Q: A tryptophan on one of the target's helices lies in the middle of this site, touched by two helices of a 63-residue minibinder. The target is a NIPSNAP domain-containing protein from Halieaceae.

Target sequence: MKNVLLAVLLLLPLGAMAQEDYSWGSYWSVTSVDTMDGRFDDYIADLKKNWRRSLEMQKKDGHVLSYRMFANADKRMGEPDLWLFVEHKSAGSAYDLPYDYWEKMADKLWGSTEKGDKANVKRGELRTIMSSTLLREFDFK

Starting binder: MNLHEILGQMSFKELMQAYKDADKELRESLALQEEVGMDDPEVNEVIRIIQQIRLAAKIFLFA

What kind of evidence is there?

A: Structures and binding effects are all computed, and none is measured. Edited residues are the binder's, and the partners they touch are the target's. The parent is the best design so far.

Q: Phe12 rests against Ala106, Trp110, Gly116 and Asp117. What does Phe12→Arg do?

A: The mutant ranks about level, so the parent stays. Arginine trades Ala106 for Asn120 and loses a backbone hydrogen bond to Asp117. Its long stem may stand in for the ring.

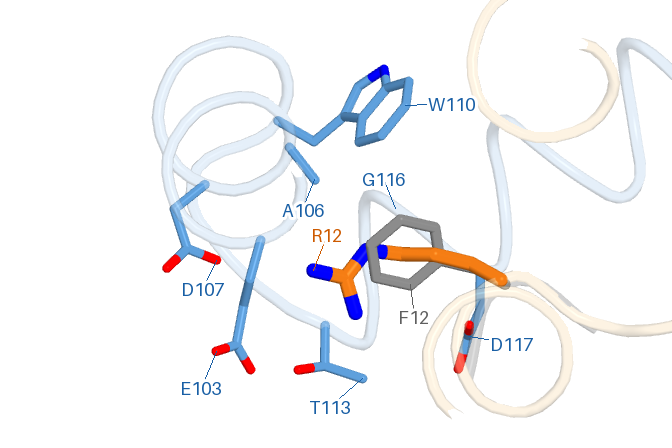
Phe12→Arg, with the old side chain gray, the new one orange and target residues, including Trp110 and Asp117, blue. Dashes in these pictures mark polar contacts in a single prediction; the text counts only contacts that most of the models share.

Q: Gln51 lies against Tyr95. How about Gln51→Arg?

A: Predicted affinity rises sharply, and this becomes the parent. Arg51 keeps the Tyr95 contact and adds a salt bridge to Asp96, the likely source of the gain.

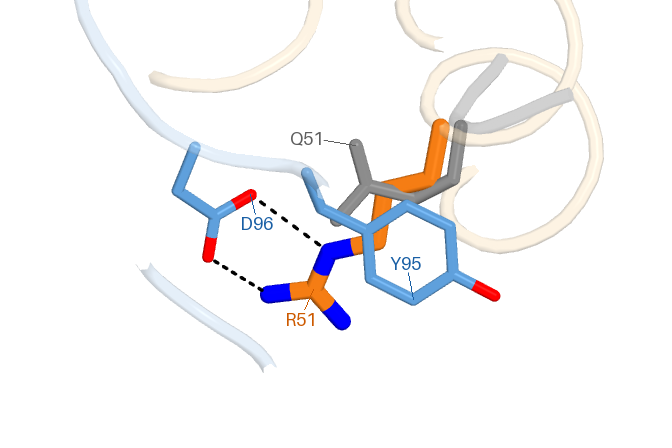
Gln51→Arg beside target Tyr95 and Asp96.

Q: Met10, in a loop, hydrogen-bonds to Asn120 through its backbone. What follows from Met10→Gln?

A: It ranks worse and is dropped. The backbone bond survives, so the contacts don't explain the loss.

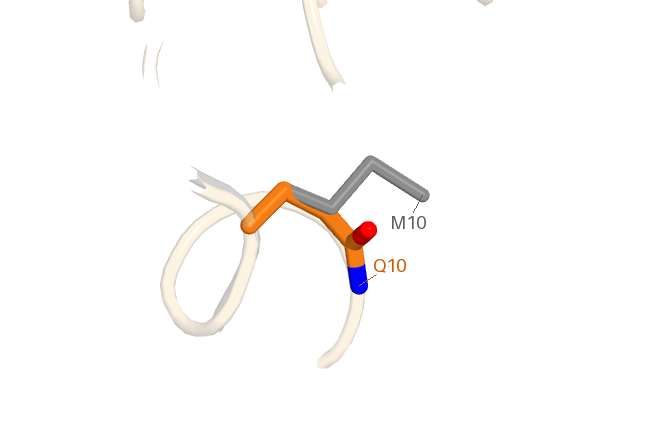
Met10→Gln, with no target residue near enough to draw.

Q: Phe12 sits by Ala106 and Trp110, and Ile59 by Thr31 and Ile129. What of Phe12→Ile with Ile59→Phe?

A: That pair ranks far worse. Ile12 loses Ala106, while Phe59 leaves Ile129 and reaches Ser29 and Ser132. A ring may fit poorly against those strands, though neither edit is isolated.

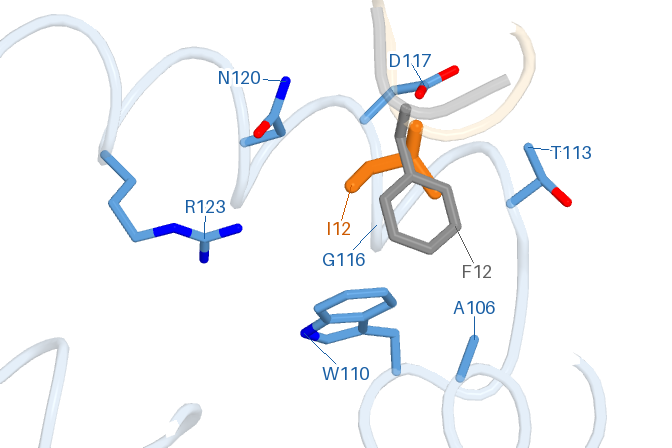
Phe12→Ile among target Ala106, Trp110 and Asp117.

Q: In the second helix, Asp23 touches Pro98 and bonds to Tyr99's backbone, while Leu26 grazes Asp96. And Asp23→Asn with Leu26→Phe?

A: Predicted affinity falls. Asn23 gives up both partners and only brushes Tyr95, and Phe26 gains nothing. Aspartate may be the better acceptor for that backbone bond, but the two effects can't be separated.

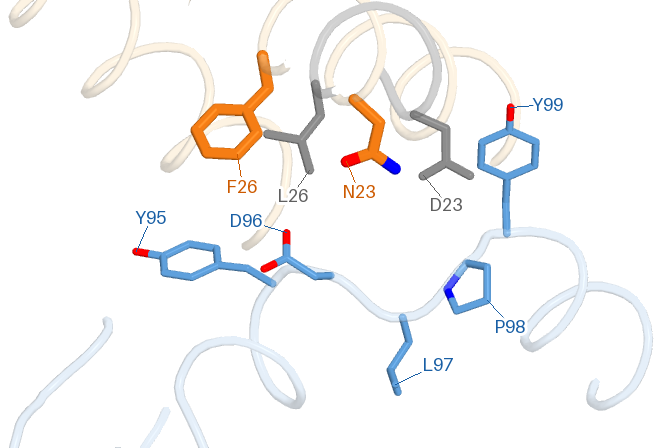
Asp23→Asn and Leu26→Phe along target Tyr95 to Tyr99.

Q: His4, in the first helix, hydrogen-bonds to Ser132's side chain and backbone, and Phe60 leans on Ile129. How do His4→Met and Phe60→Tyr fare together?

A: They rank worse than the parent. Tyr60 keeps the old contacts, whereas Met4 touches Ile129 and Ser132 without either hydrogen bond. Those missing bonds plausibly contribute.

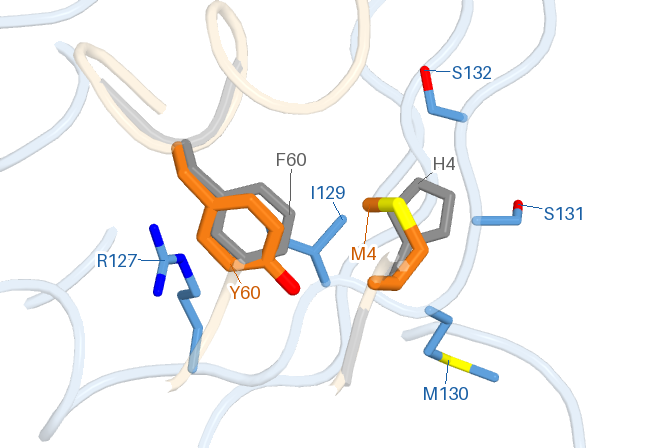
His4→Met and Phe60→Tyr near target Ile129 and Ser132.

Q: Phe62 nestles among Ser54, Trp102, Met105, Leu109 and Trp110, the last shared with Phe12. What about Phe12→Tyr plus Phe62→His?

A: Predicted affinity falls steeply. Tyr12 retains its partners, but His62 loses Leu109 and Trp110 and picks up target Trp51. This suggests that a smaller, polar ring suits the greasy pocket poorly, although Tyr12 could share the blame.

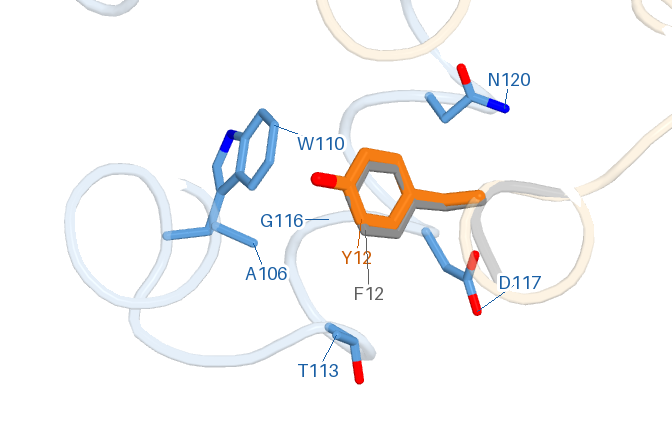
Phe12→Tyr with target Ala106, Trp110 and Asn120.

Q: Ala22, in the second helix, has no steady partner. Does Ala22→Ser matter?

A: It ranks better and is carried forward. Ser22 has no steady partner either. Binder Leu26 settles against Asp96, so a subtle shift of the helix is possible, but no direct contact explains the gain.

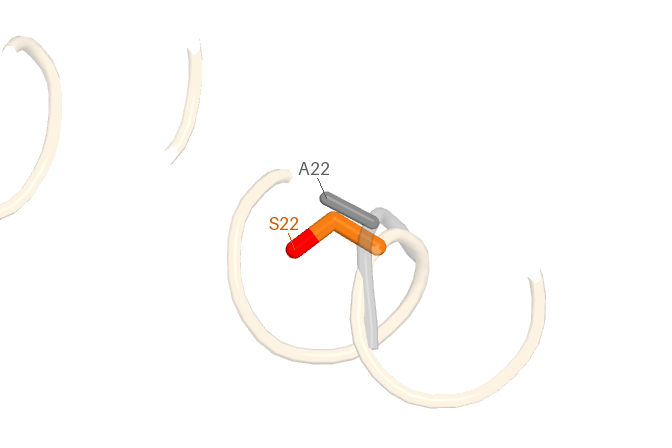
Ala22→Ser, with no target residue close enough to show.

Q: Lys13 touches Thr113 and Asp117, and Arg54 bonds to the backbones of Tyr95 and Leu97. What happens with Lys13→Trp and Arg54→Gln?

A: The mutant ranks far worse. Trp13 keeps only Thr113, Gln54 merely skims Tyr95, and binder Tyr19 loses its bond to Leu97. Loosening two regions at once may be the cost.

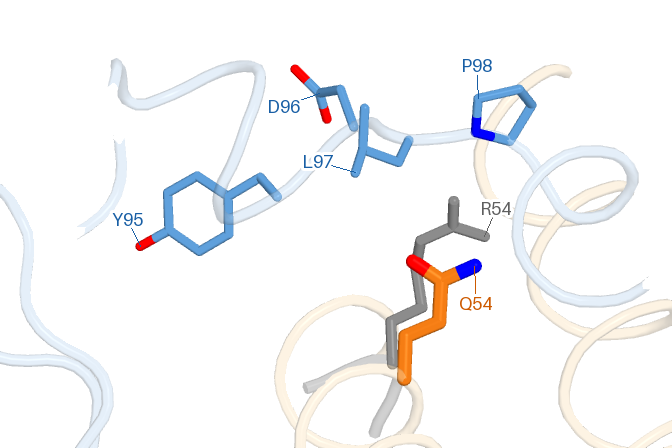
Arg54→Gln beside target Tyr95 and Leu97.

Q: And Arg54→Lys alone, starting from those same backbone bonds?

A: The ranking hardly moves, and arginine stays. Lys54 bonds to Tyr95 only, which suggests that the bond to Leu97 is dispensable.

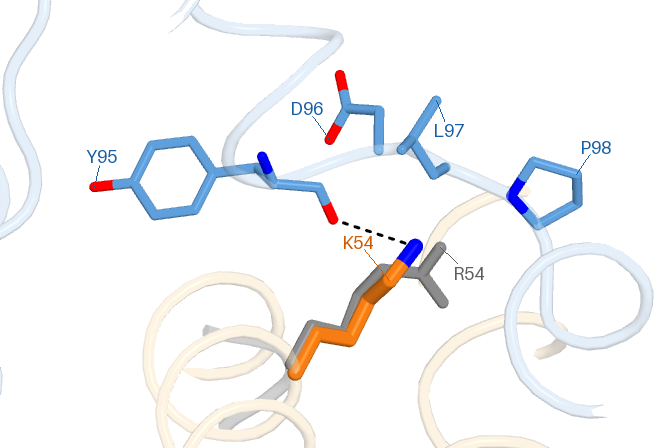
Arg54→Lys near target Tyr95 and Leu97.

Q: Met16 contacts Tyr99 and Glu103, while the terminal Ala63 touches target Trp51 and bonds through its backbone to Tyr43. What of Met16→Val with Ala63→Tyr?

A: There is a large fall in predicted affinity. Val16 loses Glu103. Tyr63 adds Thr31, Leu84 and a hydrogen bond to Trp51, but binder Ile59 loses Thr31 and binder Phe60 its bond to Arg123. The tyrosine may displace its neighbors, and the shorter valine may also hurt.

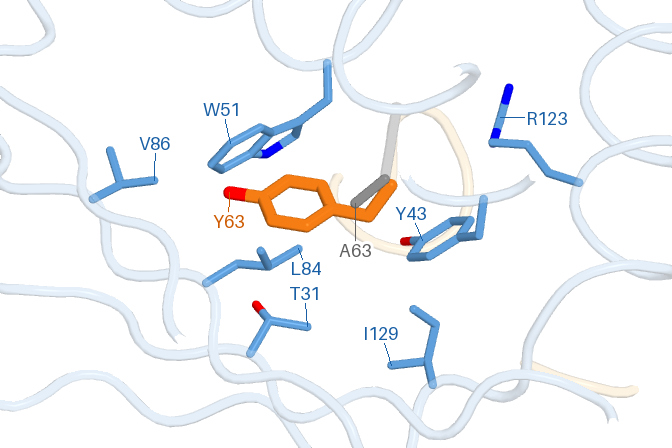
Ala63→Tyr among target Thr31, Tyr43, Trp51 and Leu84.

Q: Lys58 lies along Trp102 and bonds to Ala94's backbone. What does reversing its charge with Lys58→Glu do?

A: Predicted affinity holds about steady, and the parent is unchanged. Glu58 loses the bond but still meets Trp102, so the charge here seems to matter little.

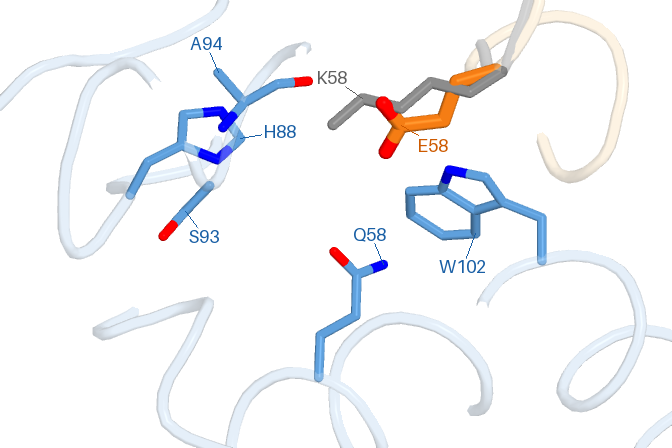
Lys58→Glu near target Ala94 and Trp102.

Q: Back at Phe12, whose partners include Ala106 and Trp110, how does Phe12→Met compare?

A: It ranks about the same and isn't kept. Met12 exchanges Ala106 for Thr113 and still covers Trp110, Gly116, Asp117 and Asn120. As with arginine, a long flexible chain apparently suffices.

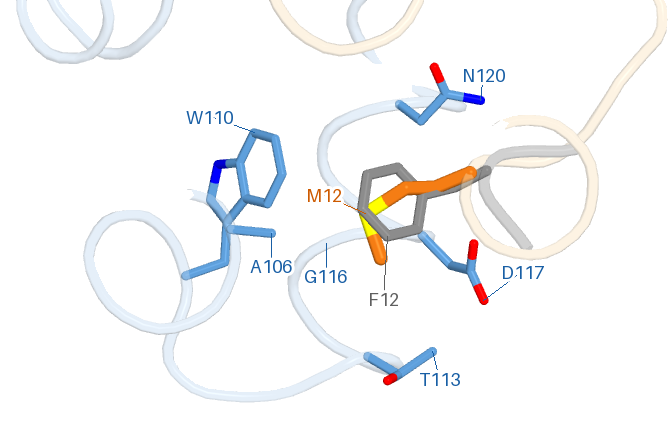
Phe12→Met with target Trp110, Thr113 and Asp117.

Q: Arg54→Met removes the charged group that bonds to Tyr95 and Leu97. What is the result?

A: No real change in rank, so the parent stands. Met54 makes only glancing contact with both, implying that the bonds add little overall. That casts suspicion on Trp13 in the earlier pair, though glutamine needn't behave like methionine.

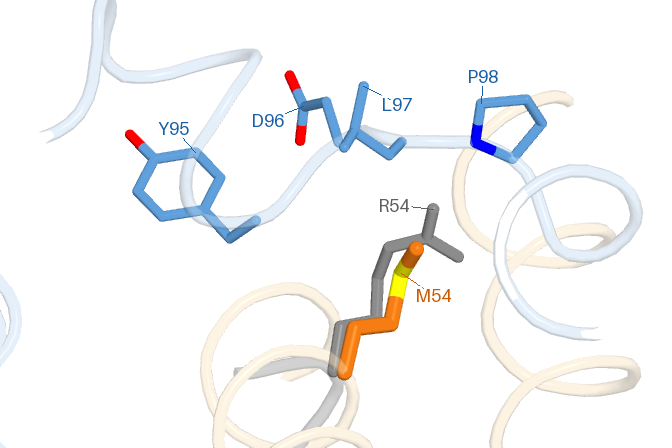
Arg54→Met alongside target Tyr95 and Leu97.

Q: In the third helix, Ala57 has no steady contact, while Phe60 touches Ile129 and bonds through its backbone to Arg123. What about Ala57→Thr with Phe60→Ala?

A: Predicted affinity rises, and both edits enter the parent. Ala60 loses Ile129, but its backbone now bonds to Arg127 as well as Arg123. Removing the ring may let the backbone sit better. Thr57 makes no lasting contact, yet could help indirectly.

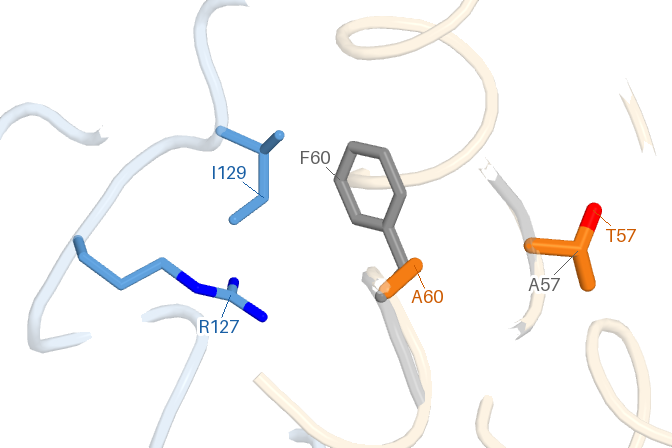
Phe60→Ala and Ala57→Thr with target Arg127 and Ile129.

Q: Phe12 and Phe62 both touch Trp110. How does Phe12→Lys with Phe62→Gln rank?

A: Worse than the parent. Lys12 loses Ala106 and Asn120 and brings its positive charge near Arg123. Gln62 hydrogen-bonds to target Trp51, Ser54 and Gln58 but abandons Met105, Leu109 and Trp110. The new bonds probably fail to repay the lost packing and possible repulsion.

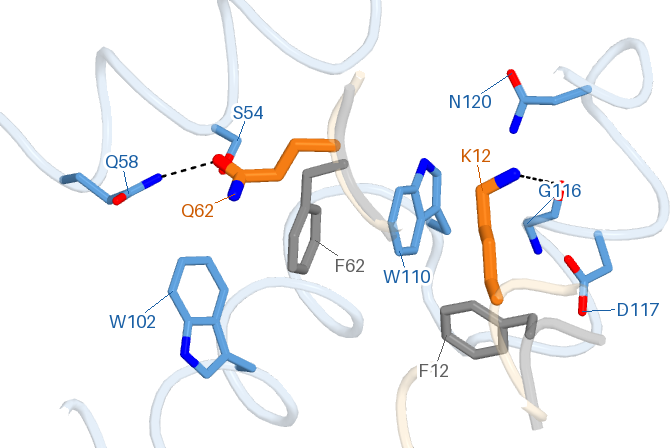
Phe62→Gln and Phe12→Lys among target Ser54, Gln58, Trp102 and Trp110.

Q: His4 now spans Ile129 to Ser132, still bonded to that serine. What does His4→Arg bring?

A: A fall in predicted affinity. Arg4 contacts only Met130, bonding to its backbone. As in the mutant carrying Met4, the Ser132 bonds vanish, which may be the common cause.

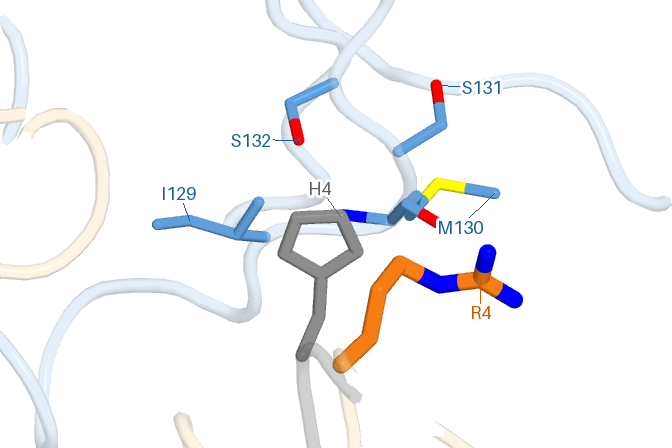
His4→Arg beside target Met130 and Ser132.

Q: And His4→Gln, against the same strand?

A: This mutant roughly ties with the parent, which keeps its histidine. Gln4 touches Ile129, Ser131 and Ser132 and preserves the bond to the serine's side chain, which may be enough.

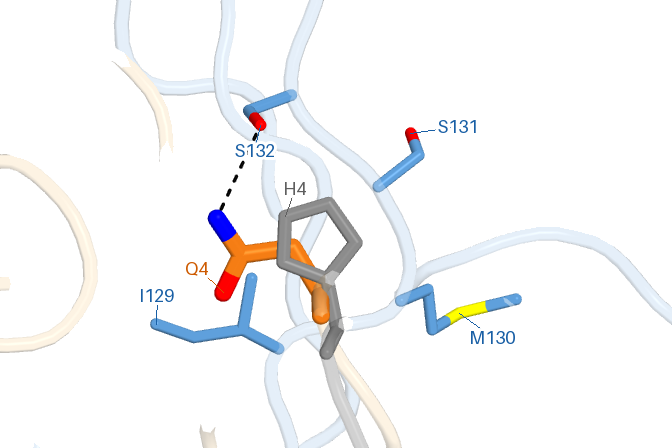
His4→Gln along target Ile129 to Ser132.

Q: Which design ranks best overall?

A: The one carrying Ala22→Ser, Gln51→Arg, Ala57→Thr and Phe60→Ala. It ranks far better than the start, and its interface is predicted with confidence.

Its sequence: MNLHEILGQMSFKELMQAYKDSDKELRESLALQEEVGMDDPEVNEVIRIIRQIRLATKIALFA

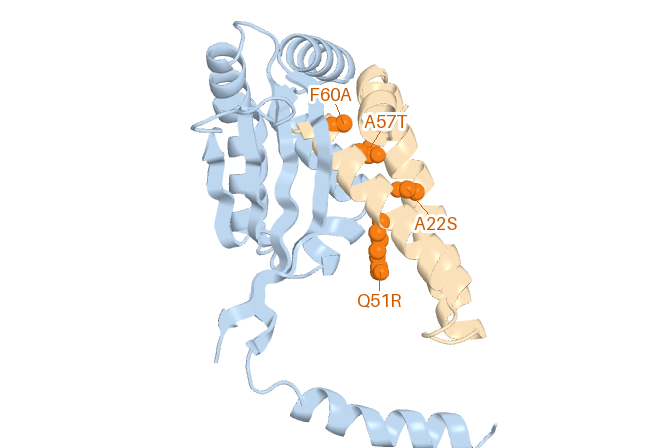
The final complex, with the target pale blue, the binder pale orange and side chains that differ from the start as orange spheres.

Q: So what does this target want from a binder?

A: The predictions favor arginine at binder position 51, paired with target Asp96, and histidine or glutamine at 4, bonding to Ser132. Position 12 accepts phenylalanine, methionine or arginine against Trp110, and positions 54 and 58 tolerate losing their positive charge. Serine at 22 and methionine at 10 are preferred for unclear reasons.

Paired edits give weaker evidence. They point to phenylalanine at 62 in the pocket between target Trp102 and Trp110, aspartate at 23 by Tyr99, and alanine at 60, together with threonine at 57, where its backbone meets Arg123 and Arg127. They also argue against polar residues at 62, bulky rings at 13, 59 and 63, and trading established packing for extra hydrogen bonds.